Side-chain substitutions in a minibinder against a Knr4/Smi1-like protein

The surface covered by the binder combines an exposed helix with several neighbouring loops, and it presents glutamates alongside methionine, proline and aromatic side chains. It belongs to a Knr4/Smi1-like domain-containing protein from Myxococcota. Every structure described here, like every gain, loss or absence of change, is computed rather than measured.

The target sequence is: MTFNDLSELLQINPTKSFGQGVSDAEIDTASAELEVDLTGGYRLFLKRFGWGGVGSIELFGLGVDVPPYLSLTAMTRSEREEMSPALPVYLIPLMNDGGGNLYCLDSRGAGEPPVVLWDHTAGEQQEPTRVASDFTMWLAERVEREMEME

The starting minibinder has 91 residues: SGELTEEEKELLKIYEKEKKEYQKELAKVRAAESMVLQAKQMIPMLKIIMPDPKDADKIDKKLNEIENALKNEAWELQKGIRELEALIKKL

The predicted pose of the binder on its target:
Amino acid sequence: MTFNDLSELLQINPTKSFGQGVSDAEIDTASAELEVDLTGGYRLFLKRFGWGGVGSIELFGLGVDVPPYLSLTAMTRSEREEMSPALPVYLIPLMNDGGGNLYCLDSRGAGEPPVVLWDHTAGEQQEPTRVASDFTMWLAERVEREMEME
Amino acid sequence: SGELTEEEKELLKIYEKEKKEYQKELAKVRAAESMVLQAKQMIPMLKIIMPDPKDADKIDKKLNEIENALKNEAWELQKGIRELEALIKKL
Repeated sequence: MTFNDLSELLQINPTKSFGQGVSDAEIDTASAELEVDLTGGYRLFLKRFGWGGVGSIELFGLGVDVPPYLSLTAMTRSEREEMSPALPVYLIPLMNDGGGNLYCLDSRGAGEPPVVLWDHTAGEQQEPTRVASDFTMWLAERVEREMEME
Repeated sequence: SGELTEEEKELLKIYEKEKKEYQKELAKVRAAESMVLQAKQMIPMLKIIMPDPKDADKIDKKLNEIENALKNEAWELQKGIRELEALIKKL
């Protein structure tokens, strides 16, 4: 499934709740603030939707009206600077799992980052668990799960 | 770490009690979120039965505002729980 295919599915979902897409300049400002690269499917998501999701899916993002609990920059800084275990600088948080764990992009490698799970109970020395090959694959699987539960 | 001092034992009791209070409040907030979700599921029917469908849109907007407030409160409570857990772990 391509990002465009996924985007069409998101837009027709009656449970959708999204912000406004943001510019490349806004994404680059956030990228510089957080000292990470914002690329791949997640960058496309930011450009088209800003923040939000469908059903129980609520993605962190950017935008003038982003709620504080979904602000990518606020949540990343809080997890790096205020919480324990401190979020490594190479992880870009995408969504809280409901219990305080974070689905994240792992920006350490070349190419599009995989999605990993950062376990808030496992300490700073943990190696995050890989859960998907990229953002689009990860989000597609979660959206499909939401649709099956209906 | 070795055996806790009497002061550390008292701090542990305080932190655990505060953590339980935060968890209790979080459960109330989660229940309120569920009630808002149920109300939002009625919006399509309200658009059909109300004389002006735009009144259903106004109710939906209010429900979204309430939902966002509840989710921000839940986030603050979860943050507090994690901070208390970190304090307990340091003992």

The starting design meets the target through its second helix. Binder residues Lys71, Lys79 and Arg82 form salt bridges with target Glu58, Glu82 and Glu79, respectively. Between them, Trp75 rests on target Tyr69 and Met75, while the binder's Asn72 and Gln78 make hydrogen bonds to the target backbone. Each mutant carries one substitution in this binder helix and is compared with the running best, initially the starting design.

The first mutant changes Arg82 to Met. Besides pairing with target Glu79, the arginine lies against target Met83 and His120. The modelled interface deteriorates, and no reliable bound arrangement emerges. Methionine retains a long, flexible chain but has no charge, so loss of the ion pair is a likely cause.

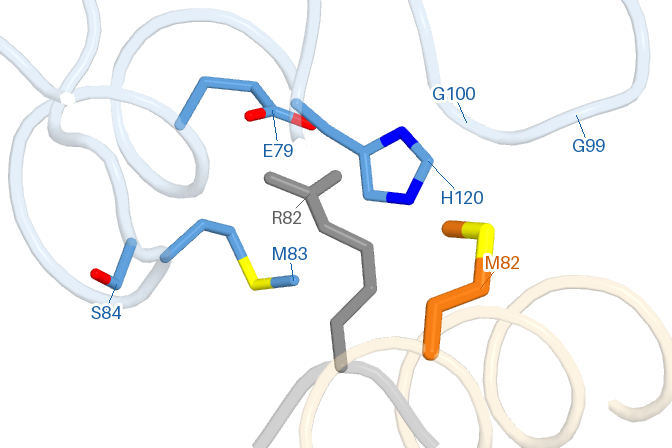
Arg82 to Met near target Glu79, Met83 and His120, with the old side chain in gray, the new one in orange and target residues in blue. Each close-up shows one of several predicted models, with close polar atoms joined by dashes; some don't hold up in repeat predictions, and the text doesn't count them.

Lys79 to Val replaces a residue that bridges to target Glu82 and leans on target Met83. This mutant is expected to be a weaker binder. Its placement is uncertain, but a short, neutral side chain could not reproduce the lysine's reach or charge.

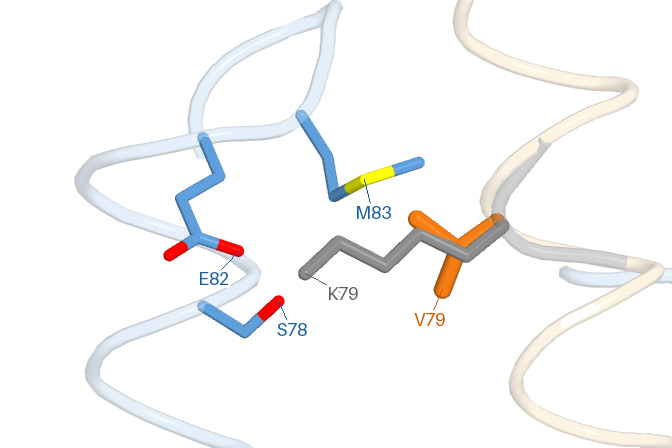
Lys79 to Val, laid onto the earlier design's pose, with target Ser78, Glu82 and Met83.

Gln78, which hydrogen-bonds to the backbone of target Gly98, is next changed to Tyr. The modelled interface deteriorates. The new contacts cannot be assigned with confidence, although a rigid ring may be hard to accommodate where a slender amide approaches the target's glycine-rich loop.

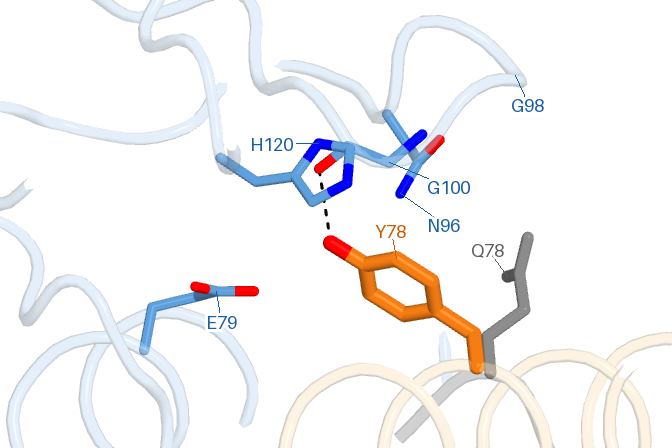
Gln78 to Tyr beside target Asn96, Gly98 and Gly100.

Glu85 to Leu alters a side chain that only grazes target His120. The modelled interface is about as good as before, and the substitution is not retained. Leucine makes the same marginal contact, while binder Asn72 loses its packing against target Pro68. Position 85 seems too peripheral for this exchange to matter.

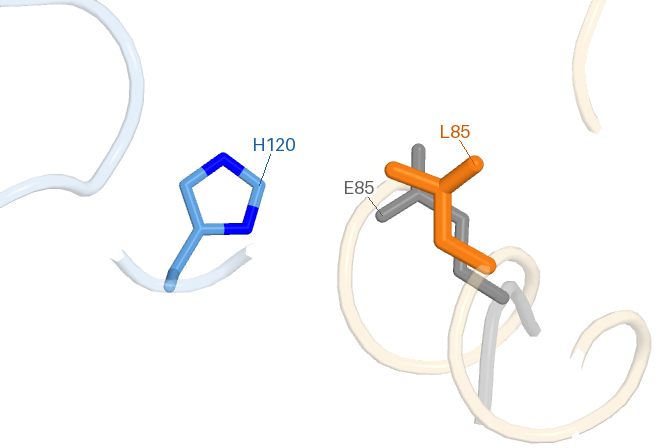
Glu85 to Leu next to target His120.

Lys71 to Glu reverses the charge of a residue that lies against target Glu58 and Tyr69 and forms a salt bridge with the former. A weaker binder is expected, so the starting design remains the running best. No dependable complex is obtained, but repulsion between the new carboxylate and target Glu58 is plausible.

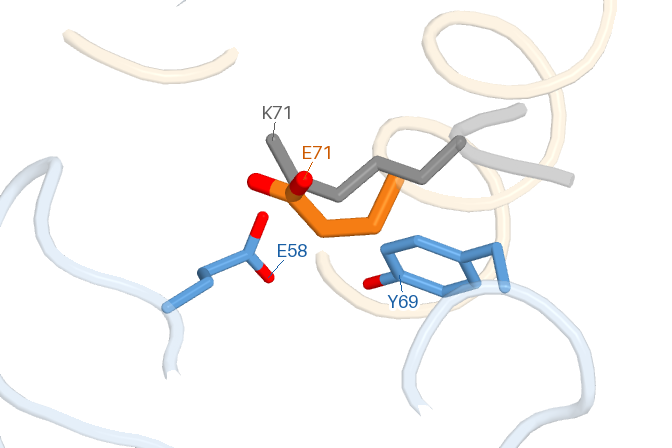
Lys71 to Glu with target Glu58 and Tyr69.

One helical turn earlier, Glu67 has no persistent contact with the target. With Glu67 to Lys, the modelled interface improves, and this mutant becomes the running best. The lysine forms a salt bridge with target Glu58, and binder Asn68 now touches target Pro67. The gain probably comes from offering an acidic patch a complementary charge in place of a like one.

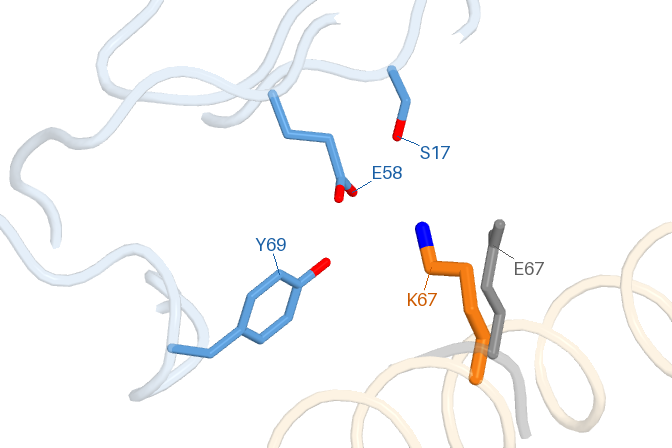
Glu67 to Lys near target Ser17, Glu58 and Tyr69.

In this background, Arg82 pairs with target Glu79 and rests on target Met83. Changing Arg82 to Gln is expected to give a weaker binder. Glutamine hydrogen-bonds to the backbone of target Ser84 and contacts target His120. Binder Arg30, Gln78 and Glu85 gain contacts, whereas Asn68 and Asn72 lose contacts with the target loop from Pro67 to Tyr69. The additions apparently fail to offset these losses and the missing salt bridge.

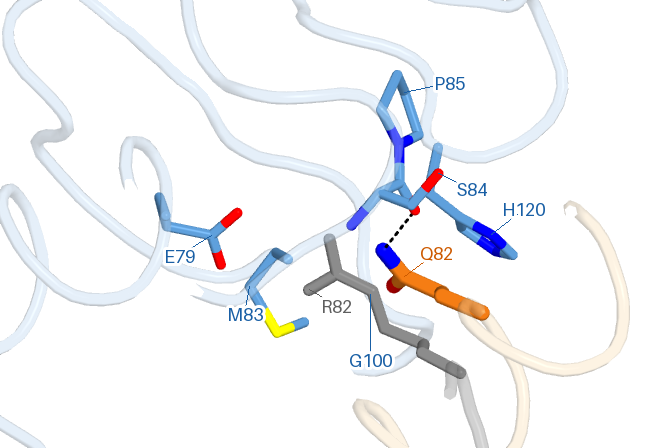
Arg82 to Gln among target Glu79, Met83, Ser84 and His120.

Lys71 to Gln neutralises a side chain that pairs with target Glu58 and touches target Tyr69. Predicted binding is essentially unchanged, and the running best keeps its lysine. Glutamine lies against both target residues and hydrogen-bonds to each. The binder's first helix gains contacts with target Thr15 and Gly55, while binder Asn68 and Asn72 lose loop contacts. A charge at position 71 thus appears dispensable, at least with Lys67 present.

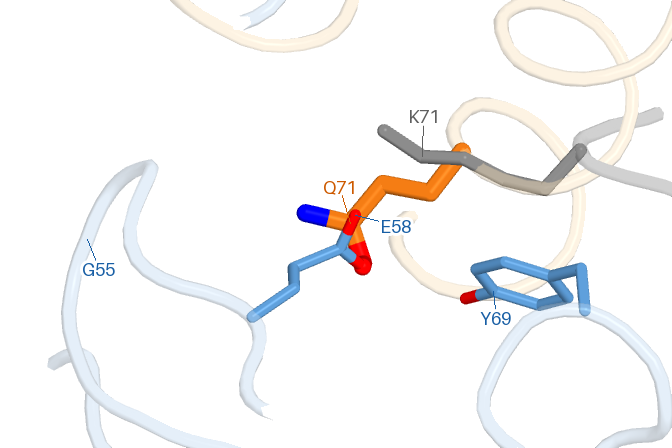
Lys71 to Gln with target Gly55, Glu58 and Tyr69.

Asn68 sits against target Pro67, and the next mutant changes it to Phe. The modelled interface neither improves nor deteriorates appreciably, so Asn68 stays. The ring reaches target Trp51 and Tyr69 as well as Pro67, and the contacts do not explain why this broader packing brings no benefit.

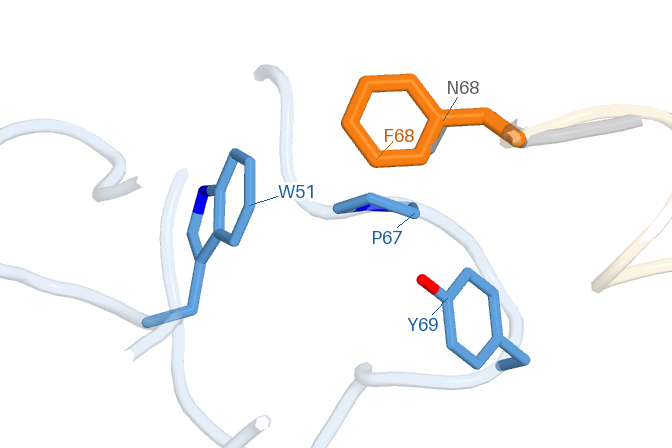
Asn68 to Phe beside target Trp51, Pro67 and Tyr69.

Arg82 to Leu puts a branched hydrocarbon in place of the partner of target Glu79 and Met83. This mutant is expected to be a much weaker binder, and it cannot be placed reliably on the target. As with methionine, hydrophobicity seems a poor replacement for the salt bridge.

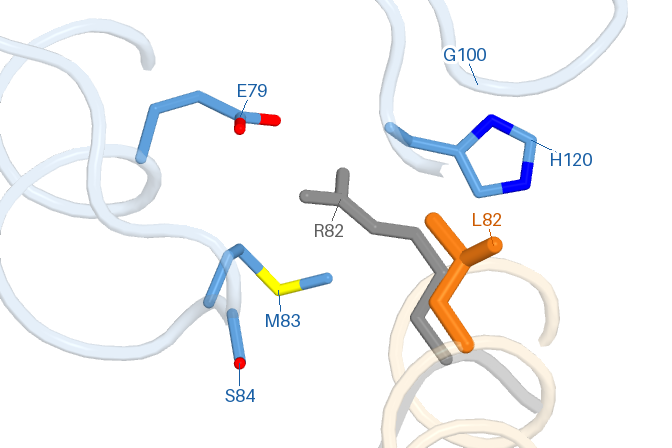
Arg82 to Leu near target Glu79, Met83 and His120.

Arg82 to His offers the same target residues, Glu79 and Met83, a polar ring. The modelled interface deteriorates sharply, leaving the bound geometry unresolved. Histidine is shorter than arginine and mostly uncharged at neutral pH, so it probably cannot sustain the ion pair.

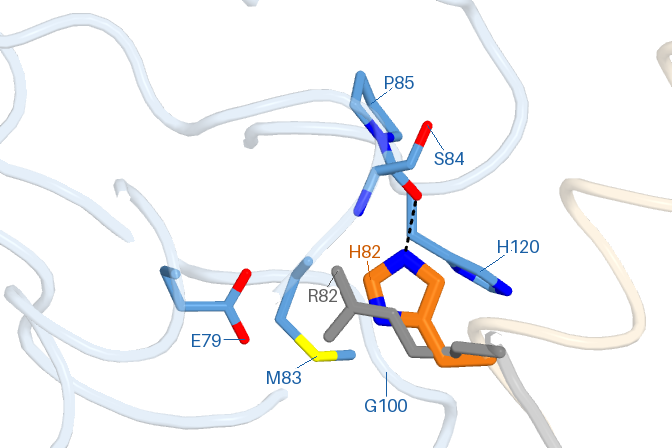
Arg82 to His among target Glu79, Met83, Ser84 and His120.

In the running best, Trp75 spreads across target Pro68, Tyr69 and Met75. Changing Trp75 to Lys is expected to produce a far weaker binder. There is no trustworthy model of its contacts, but a narrow, charged chain is unlikely to cover this largely nonpolar patch as the broad indole does.

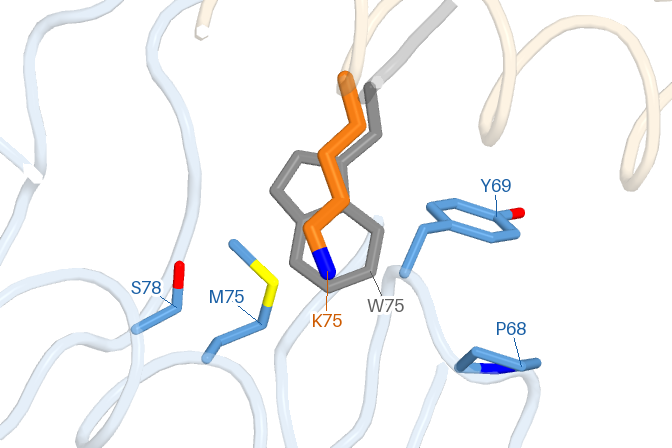
Trp75 to Lys with target Pro68, Tyr69 and Met75.

Lys71 to Val shortens the side chain that bridges to target Glu58 and meets target Tyr69. The modelled interface deteriorates greatly, and the binder's position is uncertain. Since glutamine is tolerated, charge loss alone is an unlikely explanation. Valine branches close to the backbone and may fit poorly here, with no polar group to offer the target's carboxylate.

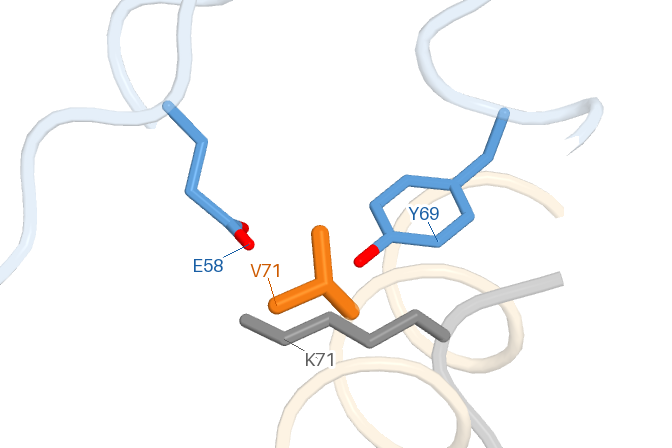
Lys71 to Val beside target Glu58 and Tyr69.

Lys79 to Thr introduces a small hydroxyl-bearing residue where lysine engages target Glu82 and Met83. A much weaker binder is expected. No convincing complex results, and threonine, like valine at this position, presumably lacks the length and charge to pair with the glutamate.

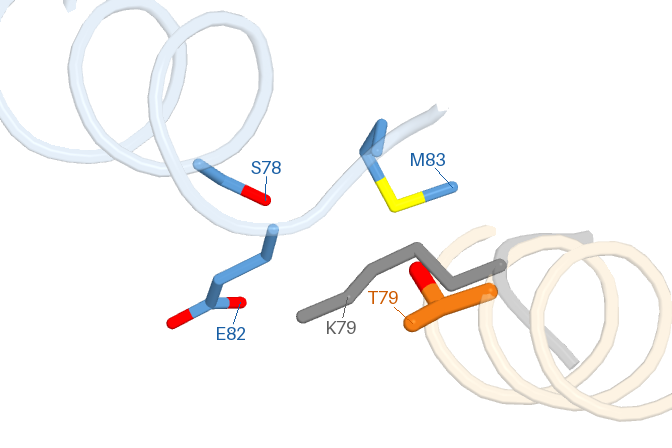
Lys79 to Thr near target Ser78, Glu82 and Met83.

Lys79 to His exchanges the same partner of target Glu82 and Met83 for an imidazole. Here the modelled interface deteriorates severely, with no well-defined binding mode. Together, the substitutions at position 79 suggest that polarity is insufficient and that a long, positively charged side chain is preferred.

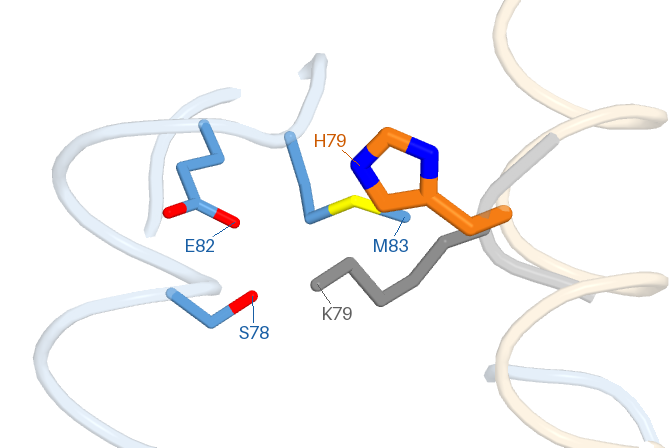
Lys79 to His with target Ser78, Glu82 and Met83.

Binder Glu83 makes only glancing contact with target Glu82 and Met83. The mutant carrying Glu83 to Lys is expected to be a much stronger binder and becomes the running best, with Lys67 retained. Lys83 forms a salt bridge with target Glu82 and lies along target Met83. Binder Lys71 also gains packing against target Glu58, and binder Trp75 against target Ala74. The reversal probably turns a local repulsion into an attraction.

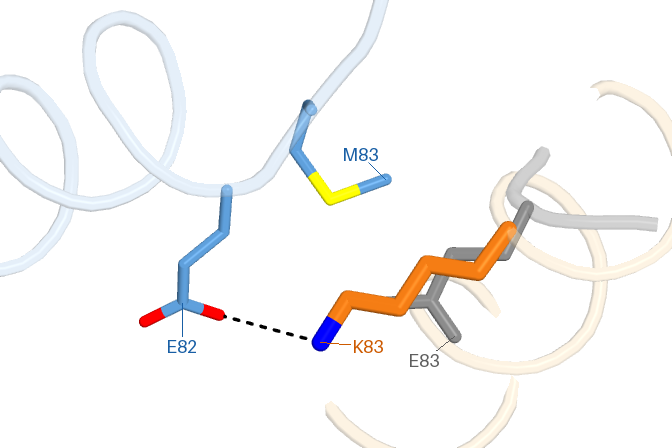
Glu83 to Lys beside target Glu82 and Met83.

Asn72 now contacts target Pro68 and Tyr69 and hydrogen-bonds to the backbone of the latter. With Asn72 to Glu, the modelled interface deteriorates. Glutamate preserves these local interactions, and binder Gln78 and Arg82 gain contacts with target Gly98 and His120. However, the binder's Lys83 salt bridge disappears, along with the packing just acquired by Lys71 and Trp75. The longer, acidic side chain may shift how the helix sits.

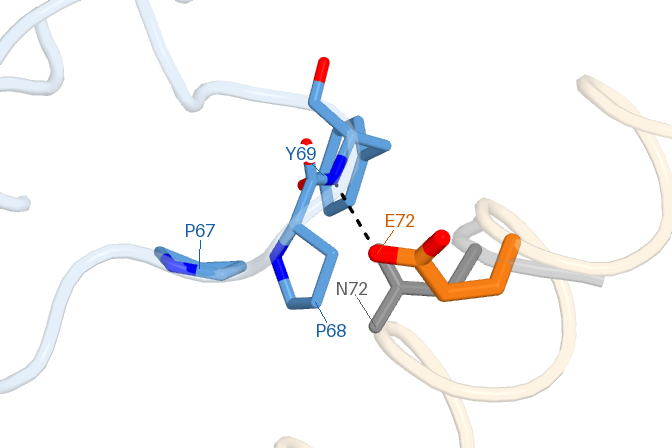
Asn72 to Glu near target Pro67, Pro68 and Tyr69.

Lys71 to Gly removes a side chain that rests on target Glu58 and Tyr69 and pairs with that glutamate. The modelled interface improves, and the substitution is kept. Glycine scarcely reaches target Tyr69, and binder Trp75 loses contact with target Ala74. On the binder's first helix, however, Arg30 gains a hydrogen bond to the backbone of target Gly98, and Leu37 meets target Gly55, although binder Glu33 comes near the like charge of target Glu58. Removing bulk may let that helix settle closer while Lys67 maintains a salt bridge.

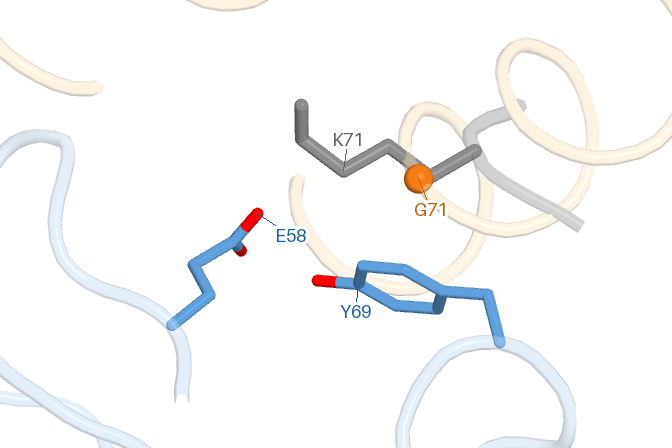
Lys71 to Gly with target Glu58 and Tyr69.

The best design overall combines Glu67 to Lys, Lys71 to Gly and Glu83 to Lys. It is expected to be a much stronger binder than the starting design, and its interface is modelled with confidence.

Its sequence is: SGELTEEEKELLKIYEKEKKEYQKELAKVRAAESMVLQAKQMIPMLKIIMPDPKDADKIDKKLNEIKNALGNEAWELQKGIRKLEALIKKL

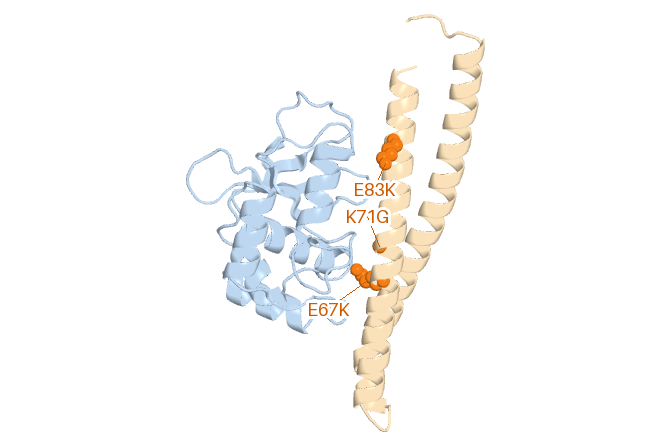
The whole final complex, with the target in pale blue, the binder in pale orange and side chains that differ from the start as orange spheres.

For this target, the predictions favor long, positively charged side chains facing the glutamates: binder Lys67 at target Glu58, binder Arg82 at target Glu79, and binder Lys79 and Lys83 at target Glu82. The last three also lie against target Met83. The binder's central positions are best served by a broad aromatic, Trp75, over target Pro68, Tyr69 and Met75, and by neutral amides, Asn72 and Gln78, that hydrogen-bond to loop backbone. With Lys67 and Lys83 present, glycine is favored at position 71. The first helix then extends the interface through Arg30 and Leu37, while its Lys40, Gln41 and Pro44 meet the target loop from Pro14 to Lys16.

The predictions argue against shorter or neutral residues at binder positions 79 and 82, glutamate at 67, 71, 72 or 83, valine at 71, lysine at 75 and tyrosine at 78. Added hydrophobicity at 68 or 85 brings no expected gain, so the favored approach is to match the target's charges while preserving the tryptophan patch and the backbone hydrogen bonds.